# A minibinder against a RimJ/RimL N-acetyltransferase

The target was a protein N-acetyltransferase of the RimJ/RimL family from Bacillales.

Target sequence: MGNLEDGDLRLRPLDIESDVPFALDWYQDPDVLRNSEGEGTEPYNQETVERMYRYLSEHGELYIIEVQESGVWKPIGDVALCPDMVPIVIGNILYRGLGLGRRVIQMLMDRATALGWERLVVSKVYSYNRSSLRMFESVGFRRVAEFQDDKGRTCVKMELKLGQKEGCRCEQ

Starting binder: MNKELFEELKKLVKEFARGKLSEKELYEKMLEVLLEYSNRDKKEAAKYLKEYRREILKEIFTFSREKAIETDDVMKEILEELS

Backbone model:
Amino acid sequence: MGNLEDGDLRLRPLDIESDVPFALDWYQDPDVLRNSEGEGTEPYNQETVERMYRYLSEHGELYIIEVQESGVWKPIGDVALCPDMVPIVIGNILYRGLGLGRRVIQMLMDRATALGWERLVVSKVYSYNRSSLRMFESVGFRRVAEFQDDKGRTCVKMELKLGQKEGCRCEQ
Amino acid sequence: MNKELFEELKKLVKEFARGKLSEKELYEKMLEVLLEYSNRDKKEAAKYLKEYRREILKEIFTFSREKAIETDDVMKEILEELS
């Protein structure tokens, strides 16, 4: 598993030992936590982040999202490409709202197509997270179910059908 | 797939995710259900758990990420016991 690159944006494989020290800061942010696991989620300690990253790397391809500024790659978040989920965090608040999430998901759609996957699944988006819902819809995901999490909060499941051959486009 | 076994395992994991079982209780109950359905053949019990692991985790990850991660650790312990 190697880097995925698109101009000034890249997804590099996450290395738990070297990346957790700076990634931990993202999981102190109440907006990150609220959008990931719901309102009232406690800040993660290092062990929690390591366990989460270990889980994601065992179940899919886990990446650090980096943006190039002045010749230097700067980590700004993480994303995992898993058969049944695509969890994405833009951890640095200064980089939210800039269309980077859309670009990241497009890169993963291309990766999944190259892997021969038939679809992408976003297992859970909280219904109040309207920006994520819009972002996924903008690249062709559709809402396929609503359900509640363990605390009764409404969540949306989304799916995108991919082509079966190399060269498929995400025009769905 | 043995649908009865799968549904029993899912029920136990959902009870754990809702806080109705401890990690120890989840381990004990899942191990016993696997052994019952495998006629106590450890190799076959391990095969069933490996076959169902991803589908079980998929269902509870949407419910609670923390509980999914904890469940996976319990299933790894069960697989060690069955080895």

All structures and all shifts in binding described here were predicted by computation, and none was checked by experiment.

## Charged contacts with target R51 and D84

Round 1 changed E to Q at position 70 of the binder, and the computed effect on binding was about flat against the reference, meaning the best design so far. Both side chains, on helix 4, only grazed target R51, which suggested that the charge mattered little there. The starting design remained the reference.

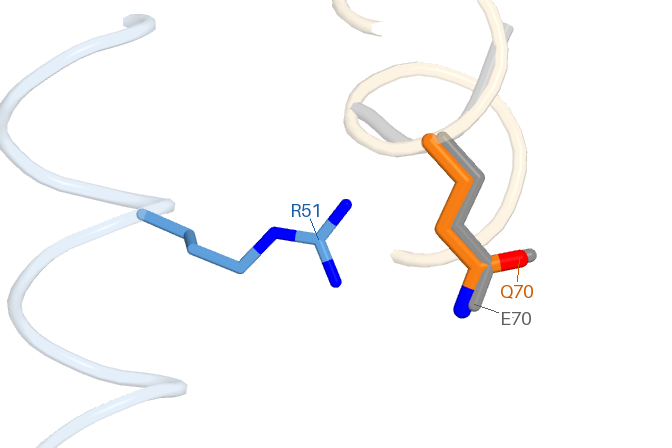
E to Q at position 70 beside target R51, with the old side chain in gray, the new one in orange and the target residue in blue. In every panel, a dashed line is a polar contact in that particular model; some don't hold up in repeat predictions, and the text doesn't count them.

In silico, K to G at position 58, in round 2, was expected to lower affinity. Binder K58, on helix 3, had rested against target D84 and formed a salt bridge with it, whereas the glycine variant could not be placed reliably. Glycine removes the side chain and tends to destabilize helices, and either effect could have contributed. K58 was retained.

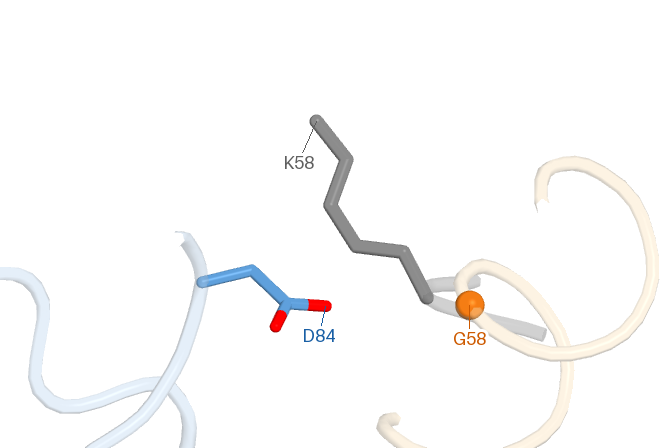
K to G at position 58, with target D84.

## The end of binder helix 3 and a charge on helix 2

Versus the reference, T to Q at position 62, in round 3, was predicted to bind better. The threonine had lain against target S123 and F147. Glutamine kept those contacts and added a hydrogen bond to the backbone of S123, probably thanks to its longer reach. The gain came even though binder K58 lost its salt bridge with target D84, so that bridge appeared dispensable. This variant became the reference.

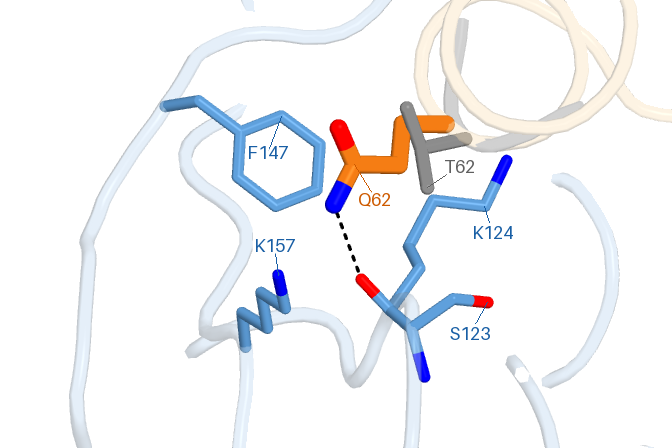
T to Q at position 62, with target S123, K124, F147 and K157.

Round 4 changed F to I at position 63, with a computed outcome strongly negative for binding. Binder F63, the last residue of helix 3, had leaned on target D149 and D150 and shared a backbone-to-backbone hydrogen bond with D150. The variant had no trustworthy bound model and was dropped. A branched side chain may have been a poor substitute for a broad ring against this loop.

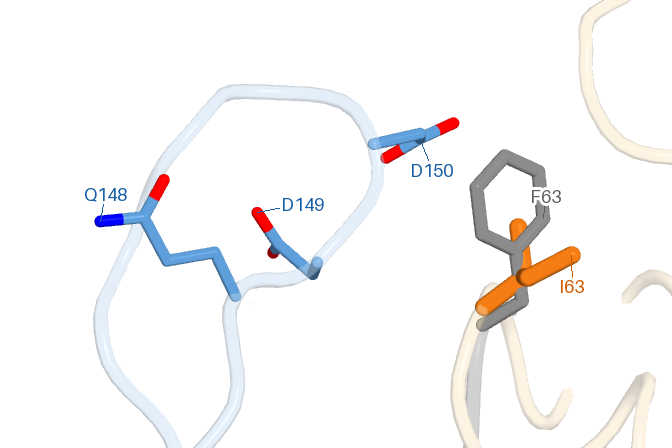
F to I at position 63, with target Q148, D149 and D150.

In round 5, E to R at position 23 was expected, in silico, to lower affinity sharply. Binder E23 had reached from helix 2 to form a salt bridge with target R51, and after the mutation the binder's placement became uncertain. The likely cause was that a positive charge now faced another. E23 stayed.

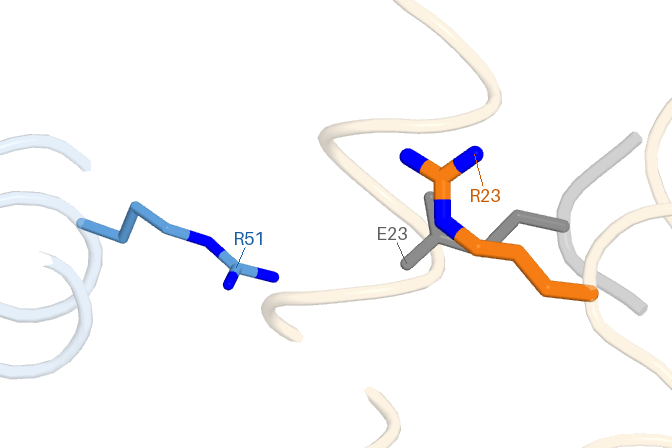
E to R at position 23, with target R51.

## Along binder helix 3

Round 6 changed F to N at position 61, and the variant was predicted to bind better than the reference. The phenylalanine had pressed against target Y55 and M85, with its backbone hydrogen-bonded to target K124. Asparagine exchanged these contacts for a hydrogen bond to target S123. A small amide may have suited this partly polar site better than a bulky ring. N61 joined Q62 in the reference.

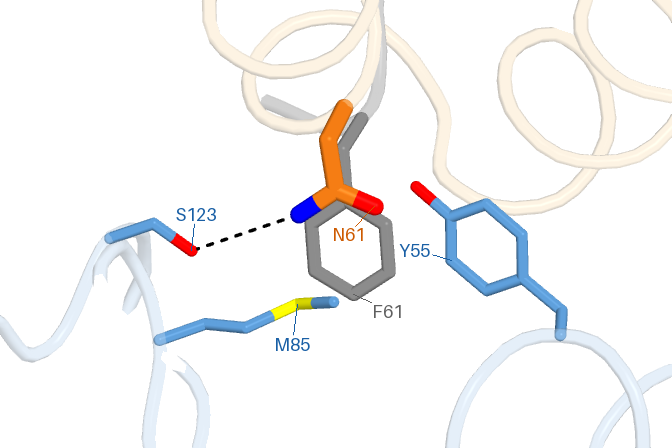
F to N at position 61, with target Y55, M85 and S123.

Computed against that reference, Y to K at position 48, in round 7, was essentially neutral for binding. Neither residue made lasting contact with the target from this earlier part of helix 3, and the mutation was not kept.

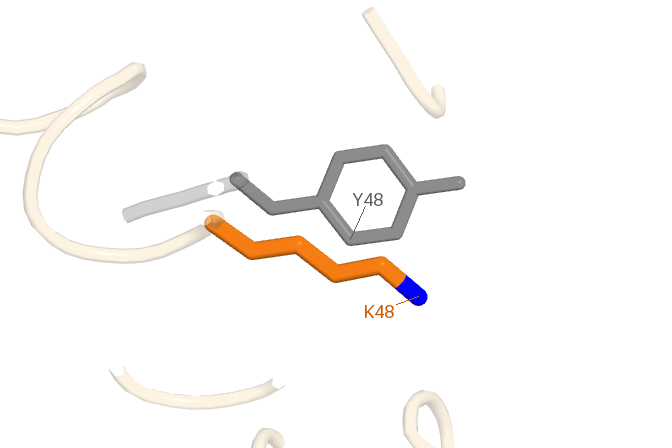
Y to K at position 48, with no target residue near enough to draw.

Round 8 repeated F to I at position 63, now alongside N61, and in silico it was expected to lower affinity. Isoleucine still touched target D150 but gave up the contact with D149 and the backbone hydrogen bond. Binder Q62 also lost its bond to the backbone of target S123, suggesting that the ring helped position its neighbor. F63 was retained.

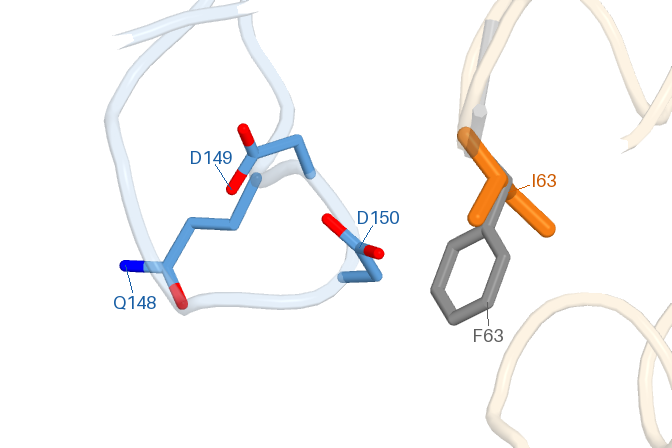
F to I at position 63, with target Q148, D149 and D150.

## Target M52 and Y55, and binder helix 1

Versus the reference, I to E at position 69, in round 9, was predicted to bind far worse. Binder I69, on helix 4, had nestled against target M52 and Y55, and the glutamate variant yielded no dependable complex. Losing isoleucine's fit probably mattered, and a charge against this largely nonpolar surface may have added to the cost. The mutation was discarded.

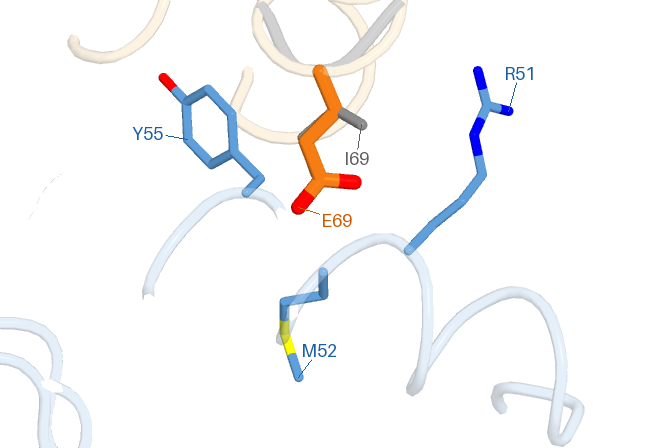
I to E at position 69, with the variant laid onto the earlier design's pose beside target R51, M52 and Y55.

Round 10 changed K to I at position 3, and the computed outcome was roughly flat for binding. This helix 1 position had no persistent contact with the target before or after, and the reference stood.

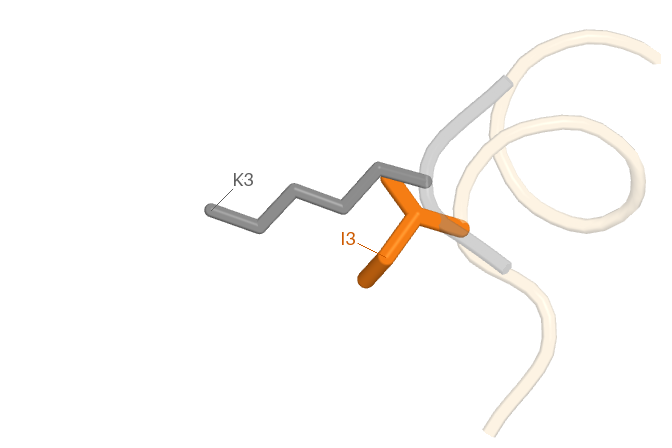
K to I at position 3, with no target residue within drawing range.

## Target S123 and the stretch from F147 to D150

In silico, F to H at position 63, in round 11, was expected to lower affinity greatly. Histidine stayed against target D150, but the contact with D149 and the backbone bond to D150 disappeared, as did the bond from binder Q62 to target S123. A smaller, more polar ring apparently could not stand in for phenylalanine, which was kept.

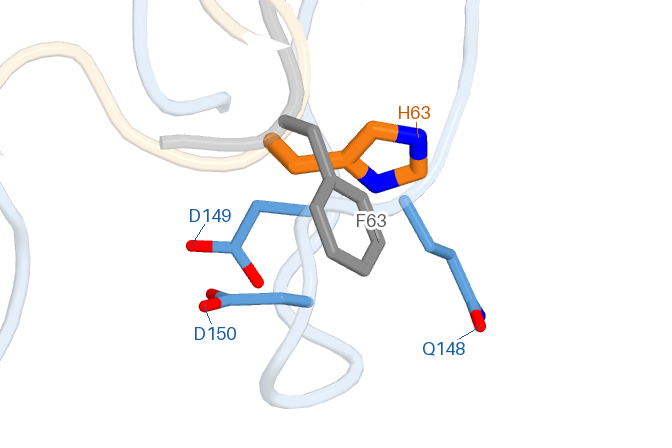
F to H at position 63, with target Q148, D149 and D150.

Round 12 made the reversion Q to T at position 62, which was predicted to bind worse than the reference. Threonine touched target S123 and F147 but lacked glutamine's hydrogen bond to the S123 backbone. This mirrored round 3 and supported that bond as the source of glutamine's advantage. Q62 stayed.

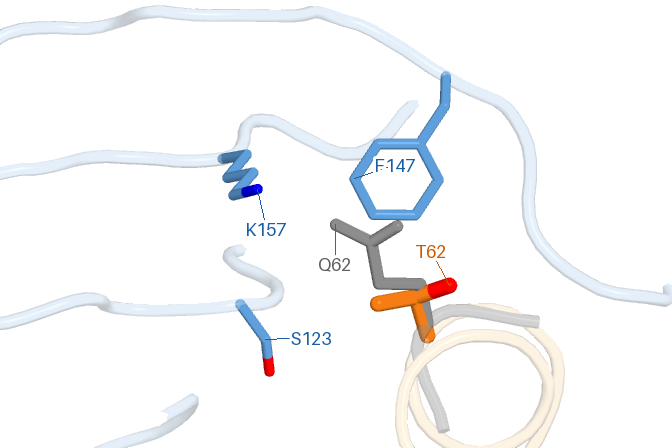
Q to T at position 62, with target S123, F147 and K157.

Computed against the reference, F to K at position 63, in round 13, was negative for binding and was not adopted. Lysine preserved the backbone bond with target D150 and added a hydrogen bond to the backbone of target Q148, but it no longer lay against D149 and D150. Every replacement at this position that could be placed had lost the D149 contact, which pointed to the value of phenylalanine's broad surface.

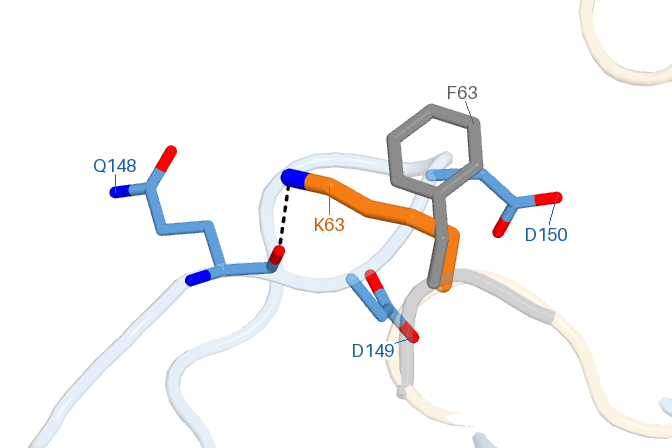
F to K at position 63, with target Q148, D149 and D150.

## Binder helices 3 and 4 around target Y55

In round 14, I to L at position 69 was expected, in silico, to reduce affinity steeply. Isoleucine had fitted against target M52 and Y55, yet its isomer left the binder without a convincing position. Since both leucine and glutamate fared badly, the site seemed to require isoleucine's particular shape, beyond hydrophobicity alone. The reference kept I69.

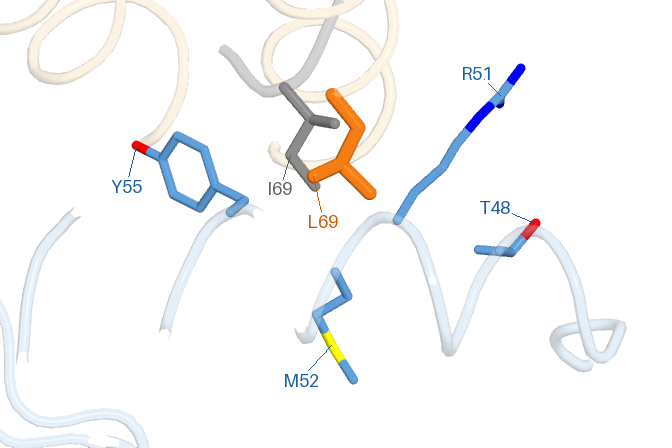
I to L at position 69, with target T48, R51, M52 and Y55.

Versus the reference, D to L at position 72, in round 15, was predicted to bind much worse. Binder D72, on helix 4, had touched target Y55 and hydrogen-bonded to target H59, while sitting near the like charge of target E58. The leucine variant could not be modelled on the target with confidence. The bond to H59 plausibly outweighed any repulsion, and D72 remained.

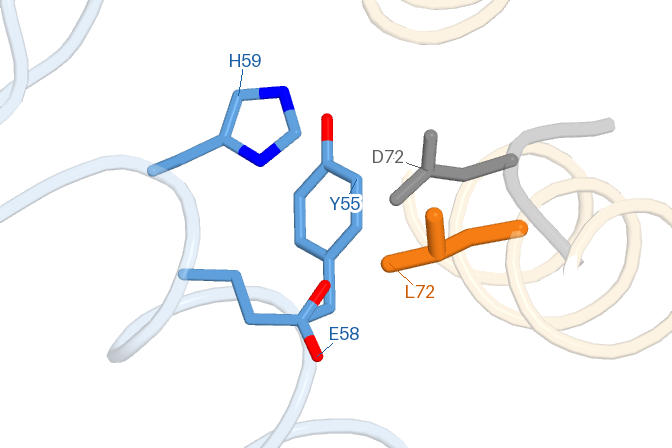
D to L at position 72, with target Y55, E58 and H59.

Round 16 changed I to L at position 60, with a computed outcome positive for binding. Neither side chain on helix 3 contacted the target consistently, so direct contacts did not explain the gain. Neighboring binder N61, however, now settled against target Y55, perhaps through a small adjustment of the helix. L60 was carried into the reference.

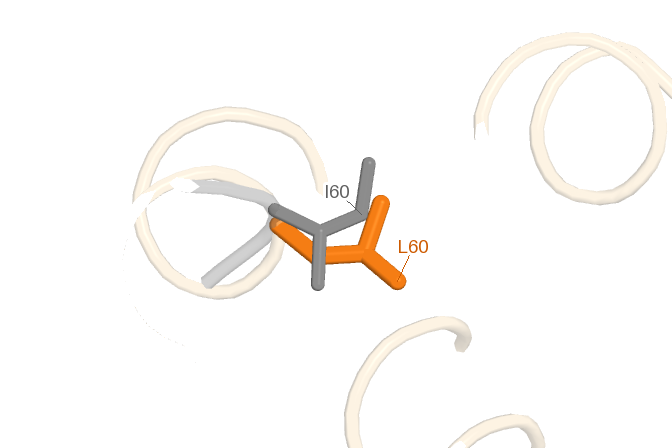
I to L at position 60, with no target residue close enough to show.

In silico, L to D at position 57, in round 17, was expected to weaken affinity severely. Binder L57, on helix 3, had rested on target Y55, whereas aspartate held no stable contact. Binder N61 lost its hydrogen bond to Y55, and target D84 lost both its salt bridge with binder R54 and its contact with binder K58. New hydrogen bonds, from the backbone of binder F63 to target K124 and from binder S64 to target D150, did not compensate. Removing a nonpolar anchor had probably shifted the helix, and the mutation was rejected.

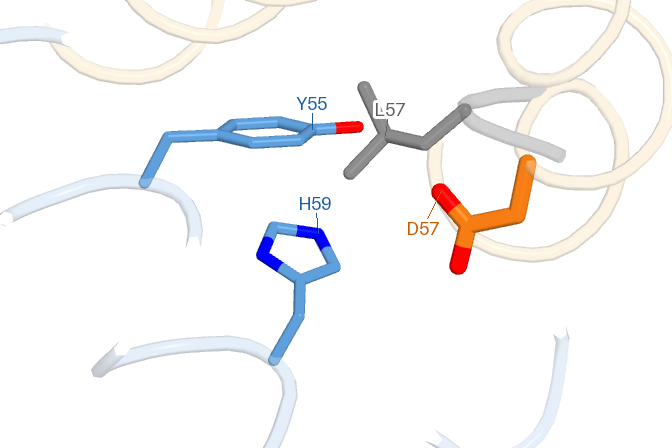
L to D at position 57, with target Y55 and H59.

## The interface as a whole

The best design combined I to L at position 60, F to N at position 61 and T to Q at position 62. It was predicted to bind far better than the starting design, and its interface was modelled with confidence.

Final binder: MNKELFEELKKLVKEFARGKLSEKELYEKMLEVLLEYSNRDKKEAAKYLKEYRREILKELNQFSREKAIETDDVMKEILEELS

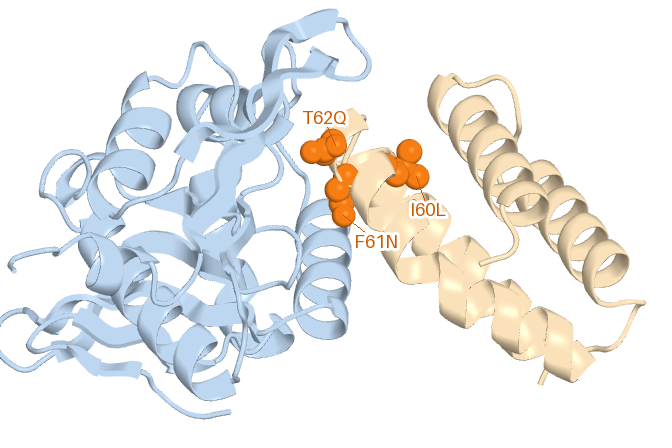
The whole final complex, with the target in pale blue, the binder in pale orange and the side chains that differ from the start as orange spheres.

The predictions favored a binder that surrounded target Y55 with nonpolar L57, precisely shaped I69 and polar N61 and D72. In the final model, N61 hydrogen-bonded to Y55 and touched target M85, while D72 bonded to target H59. Toward target S123 and the D150 loop, the predictions favored a glutamine at binder position 62 that could reach the target backbone, followed by phenylalanine at 63. Leucine at 60 appeared to help indirectly.

Complementary charge was favored at binder position 23, opposite target R51. The final model also paired binder R54, R65, D73 and K76 with target D84, E37, R51 and E58, respectively, although no round mutated those positions.

The changes to avoid, by these predictions, were an acid at binder position 57 or 69, leucine at 69 or 72, arginine at 23, glycine at 58, a return to threonine at 62 and any of the tested replacements for F63. Extra hydrogen bonds did not make up for losing the close fit of L57 or F63.